# Shaping a minibinder against a restriction endonuclease

An isoleucine on a β-strand sat in the midst of this binding site, its branched hydrocarbon side chain offered to the binder's helices. It belonged to the target, a restriction endonuclease from Bacillota, possibly a single domain of it. Every structure and outcome here came from computed models of the complex, and nothing was measured.

Target sequence: MGNLLLKQGNEFINRAEISELLGGNPQSGITVASKTNAILLFKNAEELYSDYFYPRGSYEFCMYTGIGRNGHQDSLENKMYDLNMAVLSHKKQGKPLLLFEKRKRKYCFVGEYELTETHQNIQPDDEKFLRRVFVFHLKKIADTAELALF

Starting minibinder, 85 residues: YGPRPPFKLKSFQRRFNAFEKEFLRDMANPNIDPDKVIELYHRALDLHVDVFDGIEADPKSKTRHRYFARLGEIIRELERVGFGV

The binder's helices 2 and 3 met that isoleucine, Ile122, and stretched across to the target's Tyr52, Tyr54 and Met63. Its N-terminal loop lay by the target's Gln120. Each mutant was made from, and compared with, the best design so far, called the template.

## Where the helices met the strands

The first mutant, F52M in helix 2, ranked worse. The binder's Phe52 had rested against the target's His72, Ile122, Leu130 and Arg132, whereas methionine reached only Ile122. A slender chain apparently could not cover the same surface as a ring.

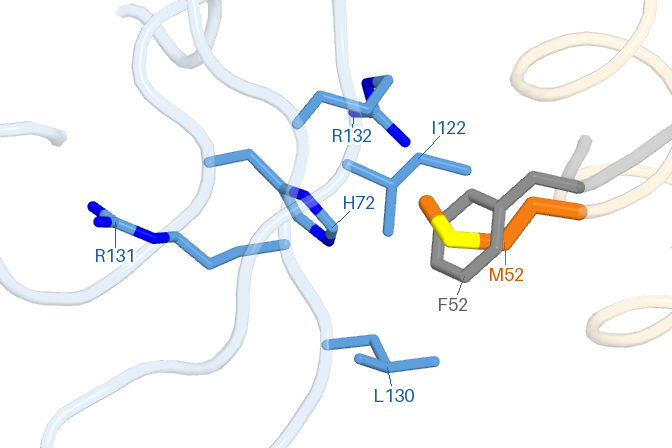
F52M, with the old side chain gray, the new one orange, and target His72, Ile122, Leu130 and Arg132 blue. Only one of the repeated predictions is pictured each time, with dashes for its possible hydrogen bonds; the text counts only contacts that most of the models share.

I38S, earlier in helix 2, was a predicted loss. Isoleucine had leaned on the target's Tyr54, but small, polar serine found no lasting partner. Contacts shifted along the helix too: the binder's His42 left the target's Met63, His119 and His137 for Glu117.

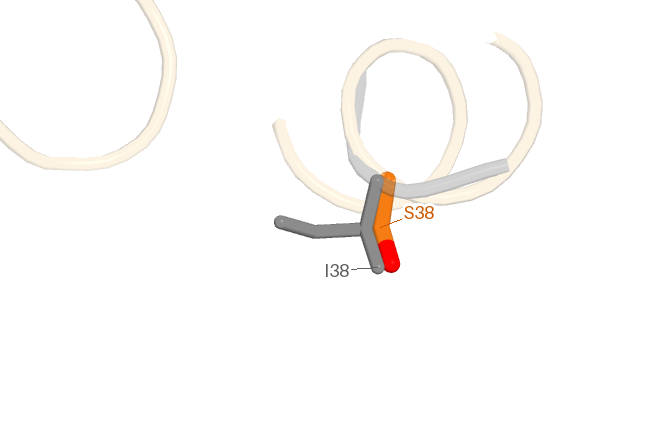
I38S, with the old binder laid onto the new pose and no target residue near enough to draw.

In helix 3, E79G ranked far worse. Glycine gave up the glutamate's packing against the target's Tyr52, and helix 2 rearranged its contacts. Because glycine makes a backbone more flexible, a loosened helix may have mattered as well as the missing side chain.

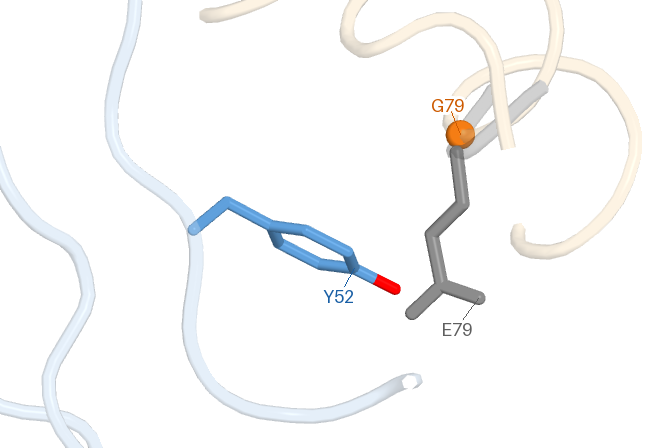
E79G beside target Tyr52.

H48L, in helix 2, brought a large predicted gain and became the template. Both histidine and leucine lay against the target's Ile122, so the likely advantage was chemical: a wholly nonpolar side chain suits isoleucine better than a polar ring does. The backbone of the binder's Gly84 also gained a hydrogen bond to the target's Arg56.

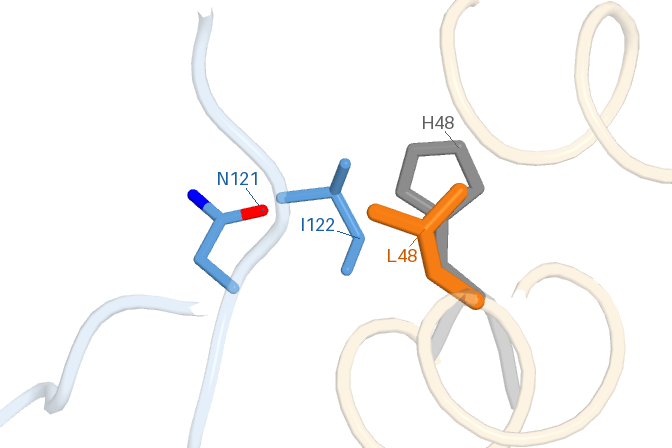
H48L beside target Asn121 and Ile122.

## Around the target's Arg132 and Ile122

E56G left the ranking about level, and the template stayed. This helix 2 swap removed a salt bridge to the target's Arg132, and the binder's Arg4 lost its own to the target's Asp74. These ion pairs may have contributed little, or a new backbone hydrogen bond between binder Tyr1 and target Thr118 may have compensated.

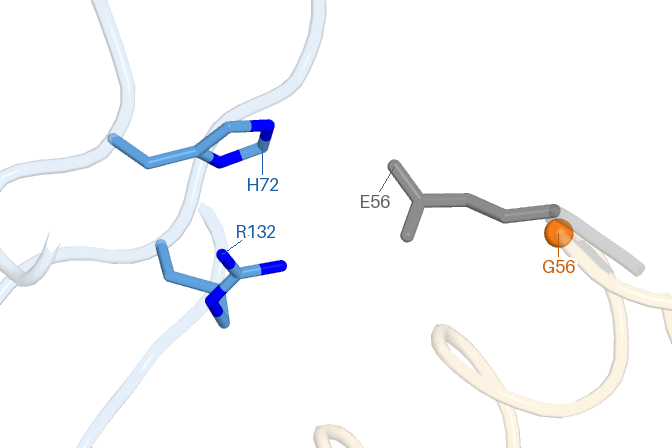
E56G near target His72 and Arg132.

Together, L48Y and F68R were predicted to impair binding greatly. Tyrosine only grazed the target's Asn121 and Ile122, while arginine, in helix 3, lost the phenylalanine's hold on the target's Ile122 and Leu130. Both swaps brought polar groups to a greasy patch, but their effects could not be separated.

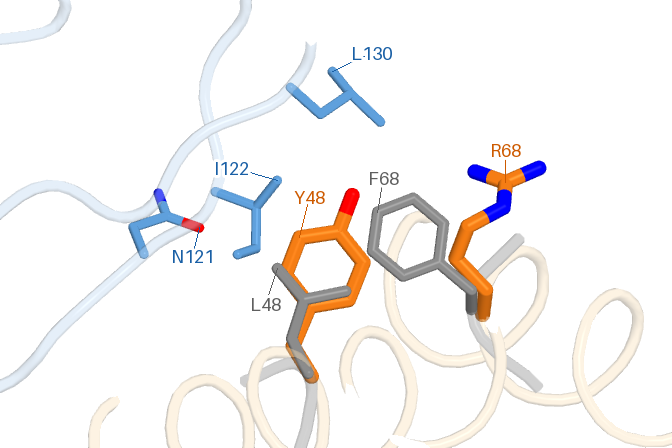
L48Y and F68R with target Asn121, Ile122 and Leu130.

F68V alone was a large predicted loss. Valine made no lasting contact with the target's Ile122 or Leu130, and the binder's Val49 slipped off Ile122 too. Being nonpolar was evidently not enough, perhaps because valine is short and its β-branching suits helices poorly.

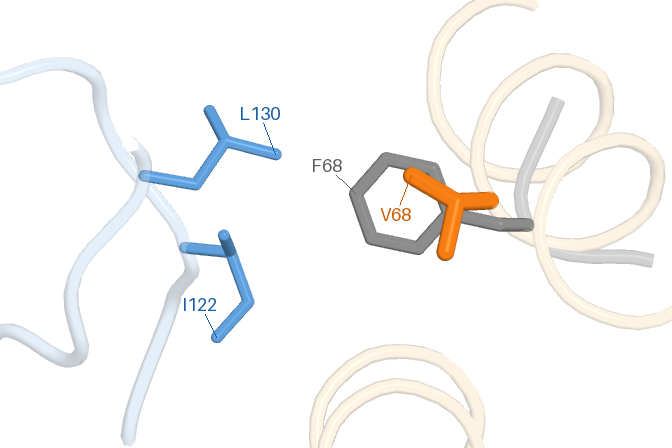
F68V with target Ile122 and Leu130.

The L48Q mutant ranked far below the template. Glutamine merely brushed the target's Asn121 and Ile122, and the hydrogen bond from the binder's Gly84 disappeared. Since glutamine and leucine are similar in size, polarity was the likelier cause.

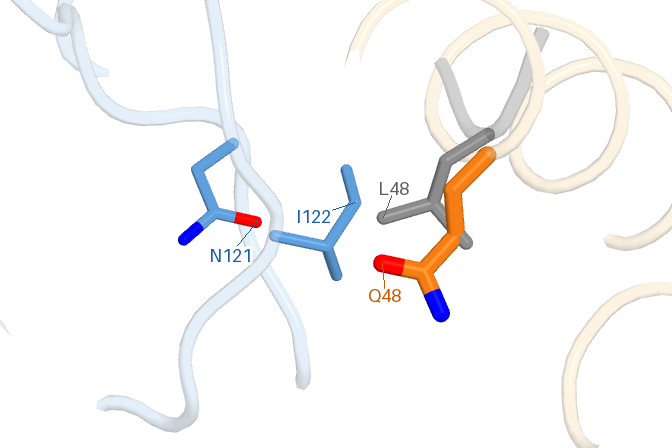
L48Q next to target Asn121 and Ile122.

Pairing R4Y in the N-terminal loop with F52M produced a large predicted loss. In the template, Arg4 had formed a salt bridge with the target's Asp74 and a hydrogen bond with its Gln120, while Phe52 covered the target's Ile122 and Leu130. The mutant could not be placed reliably, so its contacts offered no explanation.

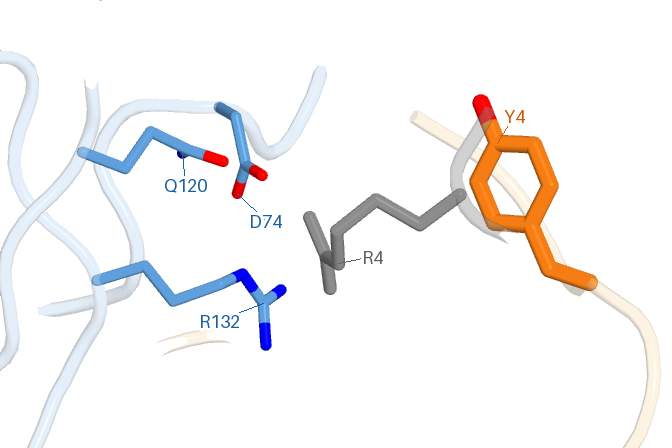
R4Y, with the mutant laid onto the template's pose, near target Asp74, Gln120 and Arg132.

L48F made little difference to the ranking, so leucine stayed. Phenylalanine kept the contact with the target's Ile122, although the binder's Gly84 again lost its hydrogen bond. That bond therefore seemed dispensable, and position 48 appeared to accept a ring provided it was nonpolar.

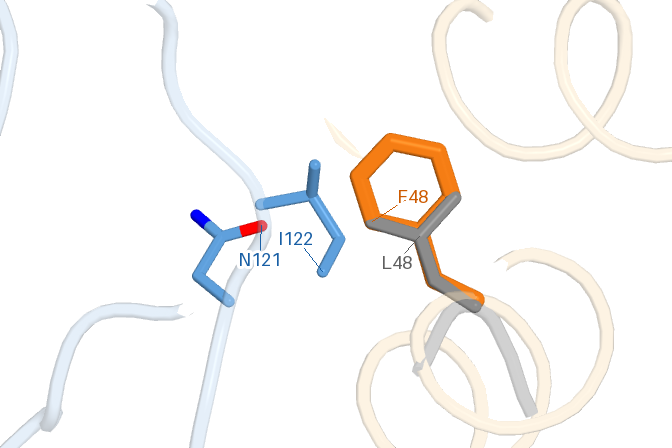
L48F next to target Asn121 and Ile122.

## Around the target's Tyr54 and Met63

I38Q was predicted to impair binding severely. Like serine before it, glutamine failed to keep the isoleucine's contact with the target's Tyr54. A short and a longer polar residue had now both ranked worse, suggesting that this aromatic ring favored a hydrocarbon partner.

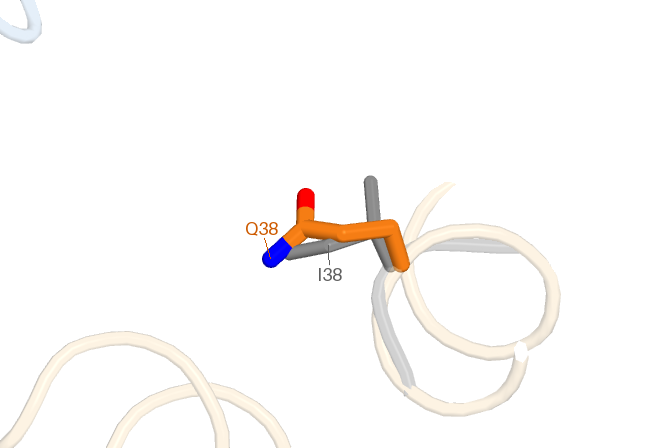
I38Q, with the old binder overlaid on the new pose and no target residue within drawing range.

H42L, in helix 2, ranked better and was carried forward alongside Leu48. In the template, histidine had touched the target's Met63, His119 and His137 and hydrogen-bonded to its Glu117 and His119. Leucine kept only the packing on Met63 and His119. Polar groups must shed water to enter an interface, so the lost bonds may have been worth little overall. Elsewhere, binder Glu79 gained a hydrogen bond to target Tyr52.

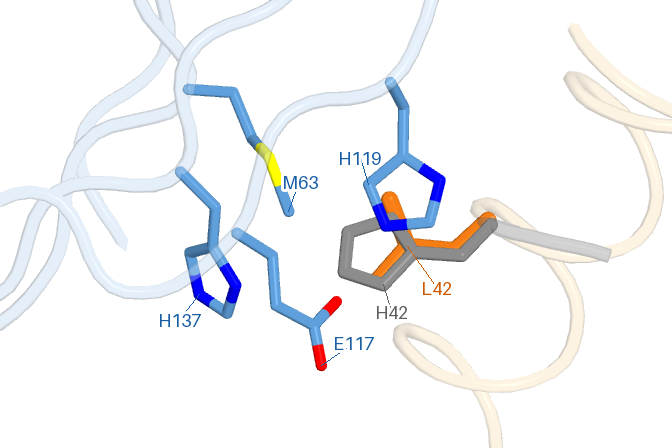
H42L among target Met63, Glu117, His119 and His137.

## Aromatic contacts across the interface

With F52Q came a large predicted loss. The binder's phenylalanine had spanned the target's His72, Ile122, Leu130 and Arg132, and the glutamine mutant yielded no trustworthy pose. A polar amide was presumably a poor substitute, though no new contacts could confirm this.

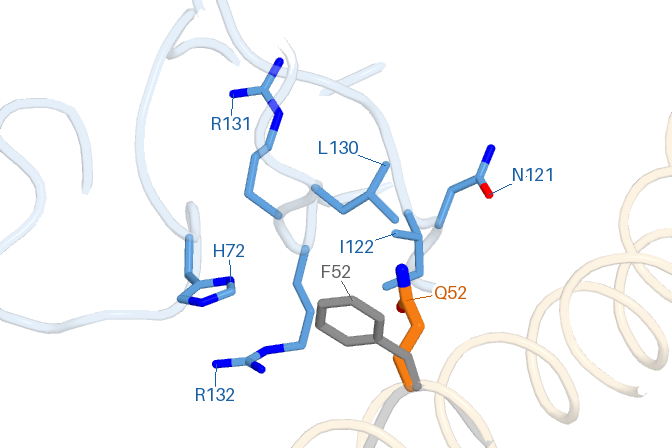
F52Q, with the mutant laid onto the template's pose, near target His72, Ile122, Leu130 and Arg132.

E79A ranked about the same and was not kept. Alanine lost the hydrogen bond to the target's Tyr52 and scarcely reached that residue, so the glutamate's contacts seemed expendable. Alanine favors helices, which supported a backbone explanation for the glycine result, although the two mutants came from different templates.

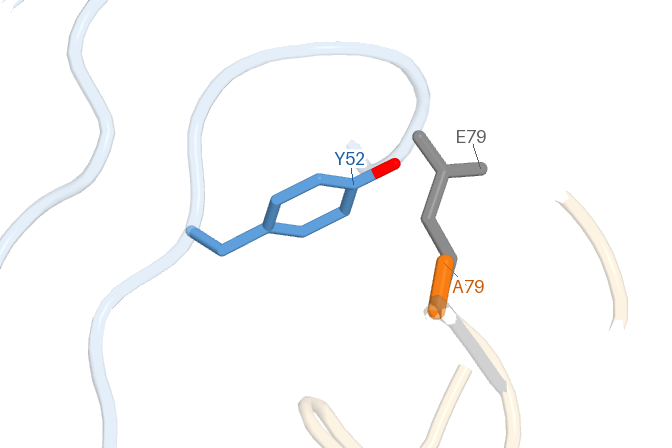
E79A beside target Tyr52.

The double mutant Y1F and F52L ranked worse. At the binder's N-terminus, phenylalanine lost the tyrosine's hydrogen bond to the backbone of the target's Asp74 and moved from the target's Met85 and Leu88 toward Thr118 and Gln120. Leucine at 52 held the target's Ile122 and Leu130 but missed His72 and Arg132, and the binder's Glu56 lost its salt bridge. Either swap, or both, could have been responsible.

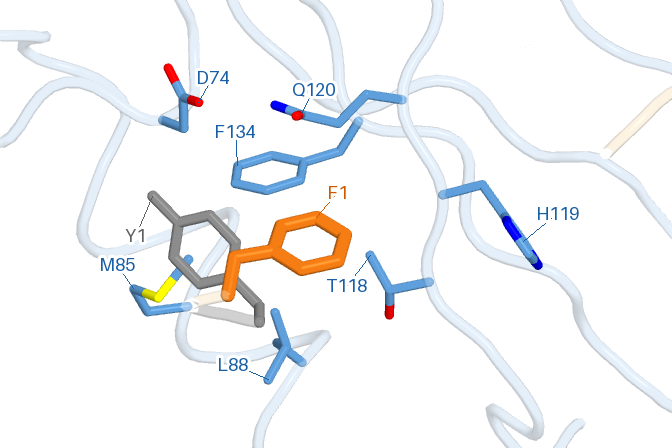
Y1F among target Asp74, Met85, Leu88, Thr118, Gln120 and Phe134.

F83V, late in helix 3, was predicted to impair binding. Phenylalanine had bridged the target's Tyr52, Tyr54 and Met63, whereas valine reached only Tyr52. The binder's Glu79 and Val85 also came away from that tyrosine, as though the large ring had helped seat this whole end.

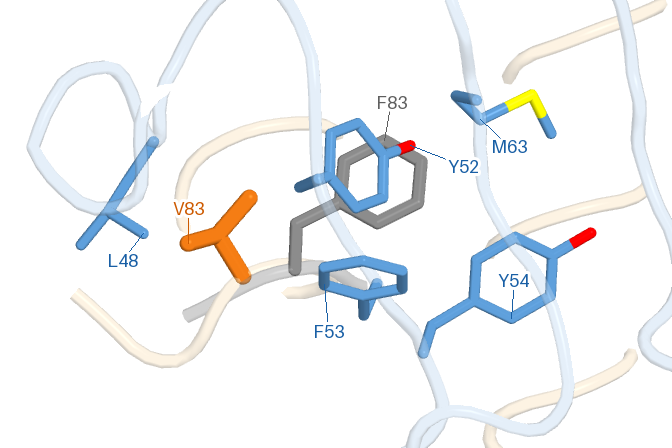
F83V with target Tyr52, Tyr54 and Met63.

F68L was roughly neutral, and the template kept phenylalanine. Leucine lost the target's Ile122 and only skimmed its Leu130, so the contacts did not readily explain why it fared so differently from valine. Its longer reach or greater comfort in a helix may have helped.

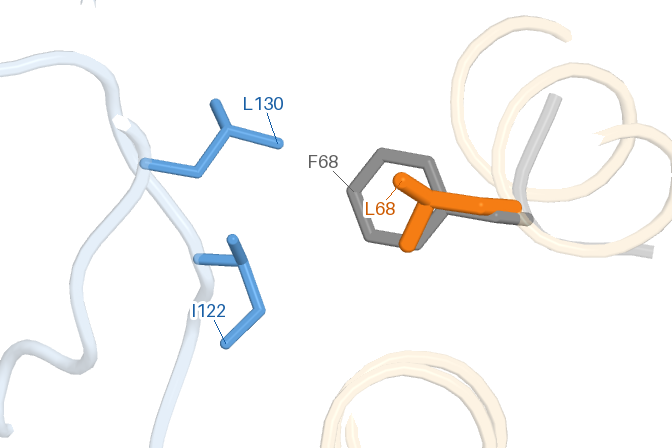
F68L with target Ile122 and Leu130.

L42F with A57K, both in helix 2, gave a predicted gain and became the template. Phenylalanine kept the leucine's contacts with the target's Met63 and His119 and added Glu117 and His137, while the binder's Tyr41 settled onto Met63. Neither alanine nor lysine at 57 engaged the target steadily. The broader ring offered a plausible explanation, but neither swap was tested alone, so the gain belonged to the pair.

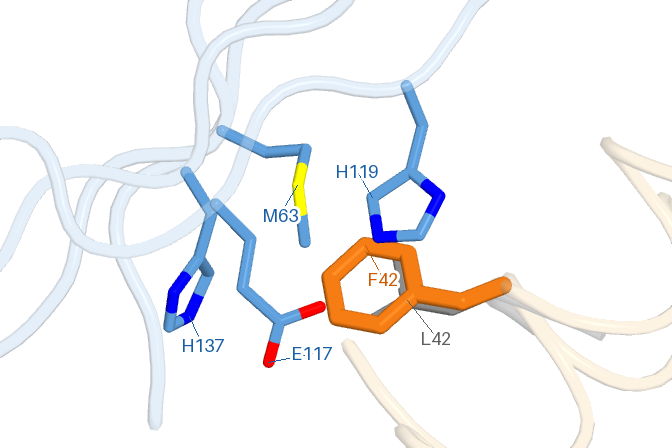
L42F among target Met63, Glu117, His119 and His137.

## The whole interface

The best design overall carried H48L, H42F (by way of leucine) and A57K. It ranked far better than the start, and its interface was predicted with confidence.

Final sequence: YGPRPPFKLKSFQRRFNAFEKEFLRDMANPNIDPDKVIELYFRALDLLVDVFDGIEKDPKSKTRHRYFARLGEIIRELERVGFGV

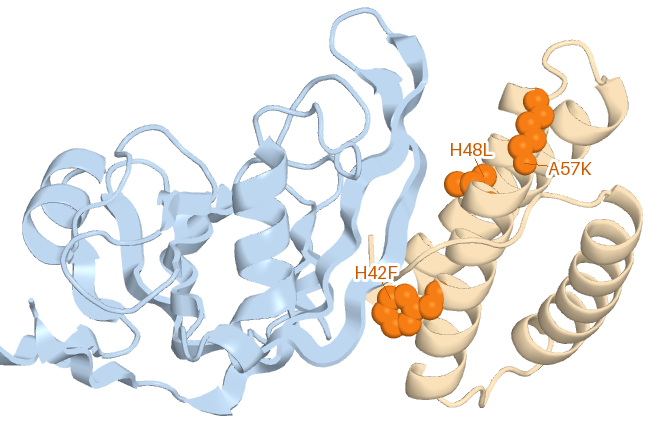
The final complex, with the target pale blue, the binder pale orange and side chains that differ from the start as orange spheres.

The predictions favored nonpolar cover over two patches of the target. Around its Ile122 and Leu130, that meant leucine or phenylalanine at binder position 48, phenylalanine at 52, and phenylalanine or leucine at 68. Across the target's Tyr52, Tyr54, Met63 and His119, it meant isoleucine at binder position 38, phenylalanine at 83 and a hydrophobic residue at 42, where phenylalanine ranked best in company with Lys57.

Some polar contacts appeared to matter less, since the binder's Glu56 could become glycine, or its Glu79 alanine, with little predicted change. What the predictions disfavored was polar side chains at 38, 48 or 52, trading the ring at 52 for a slimmer chain, valine at 68 or 83, and glycine within helix 3 at 79.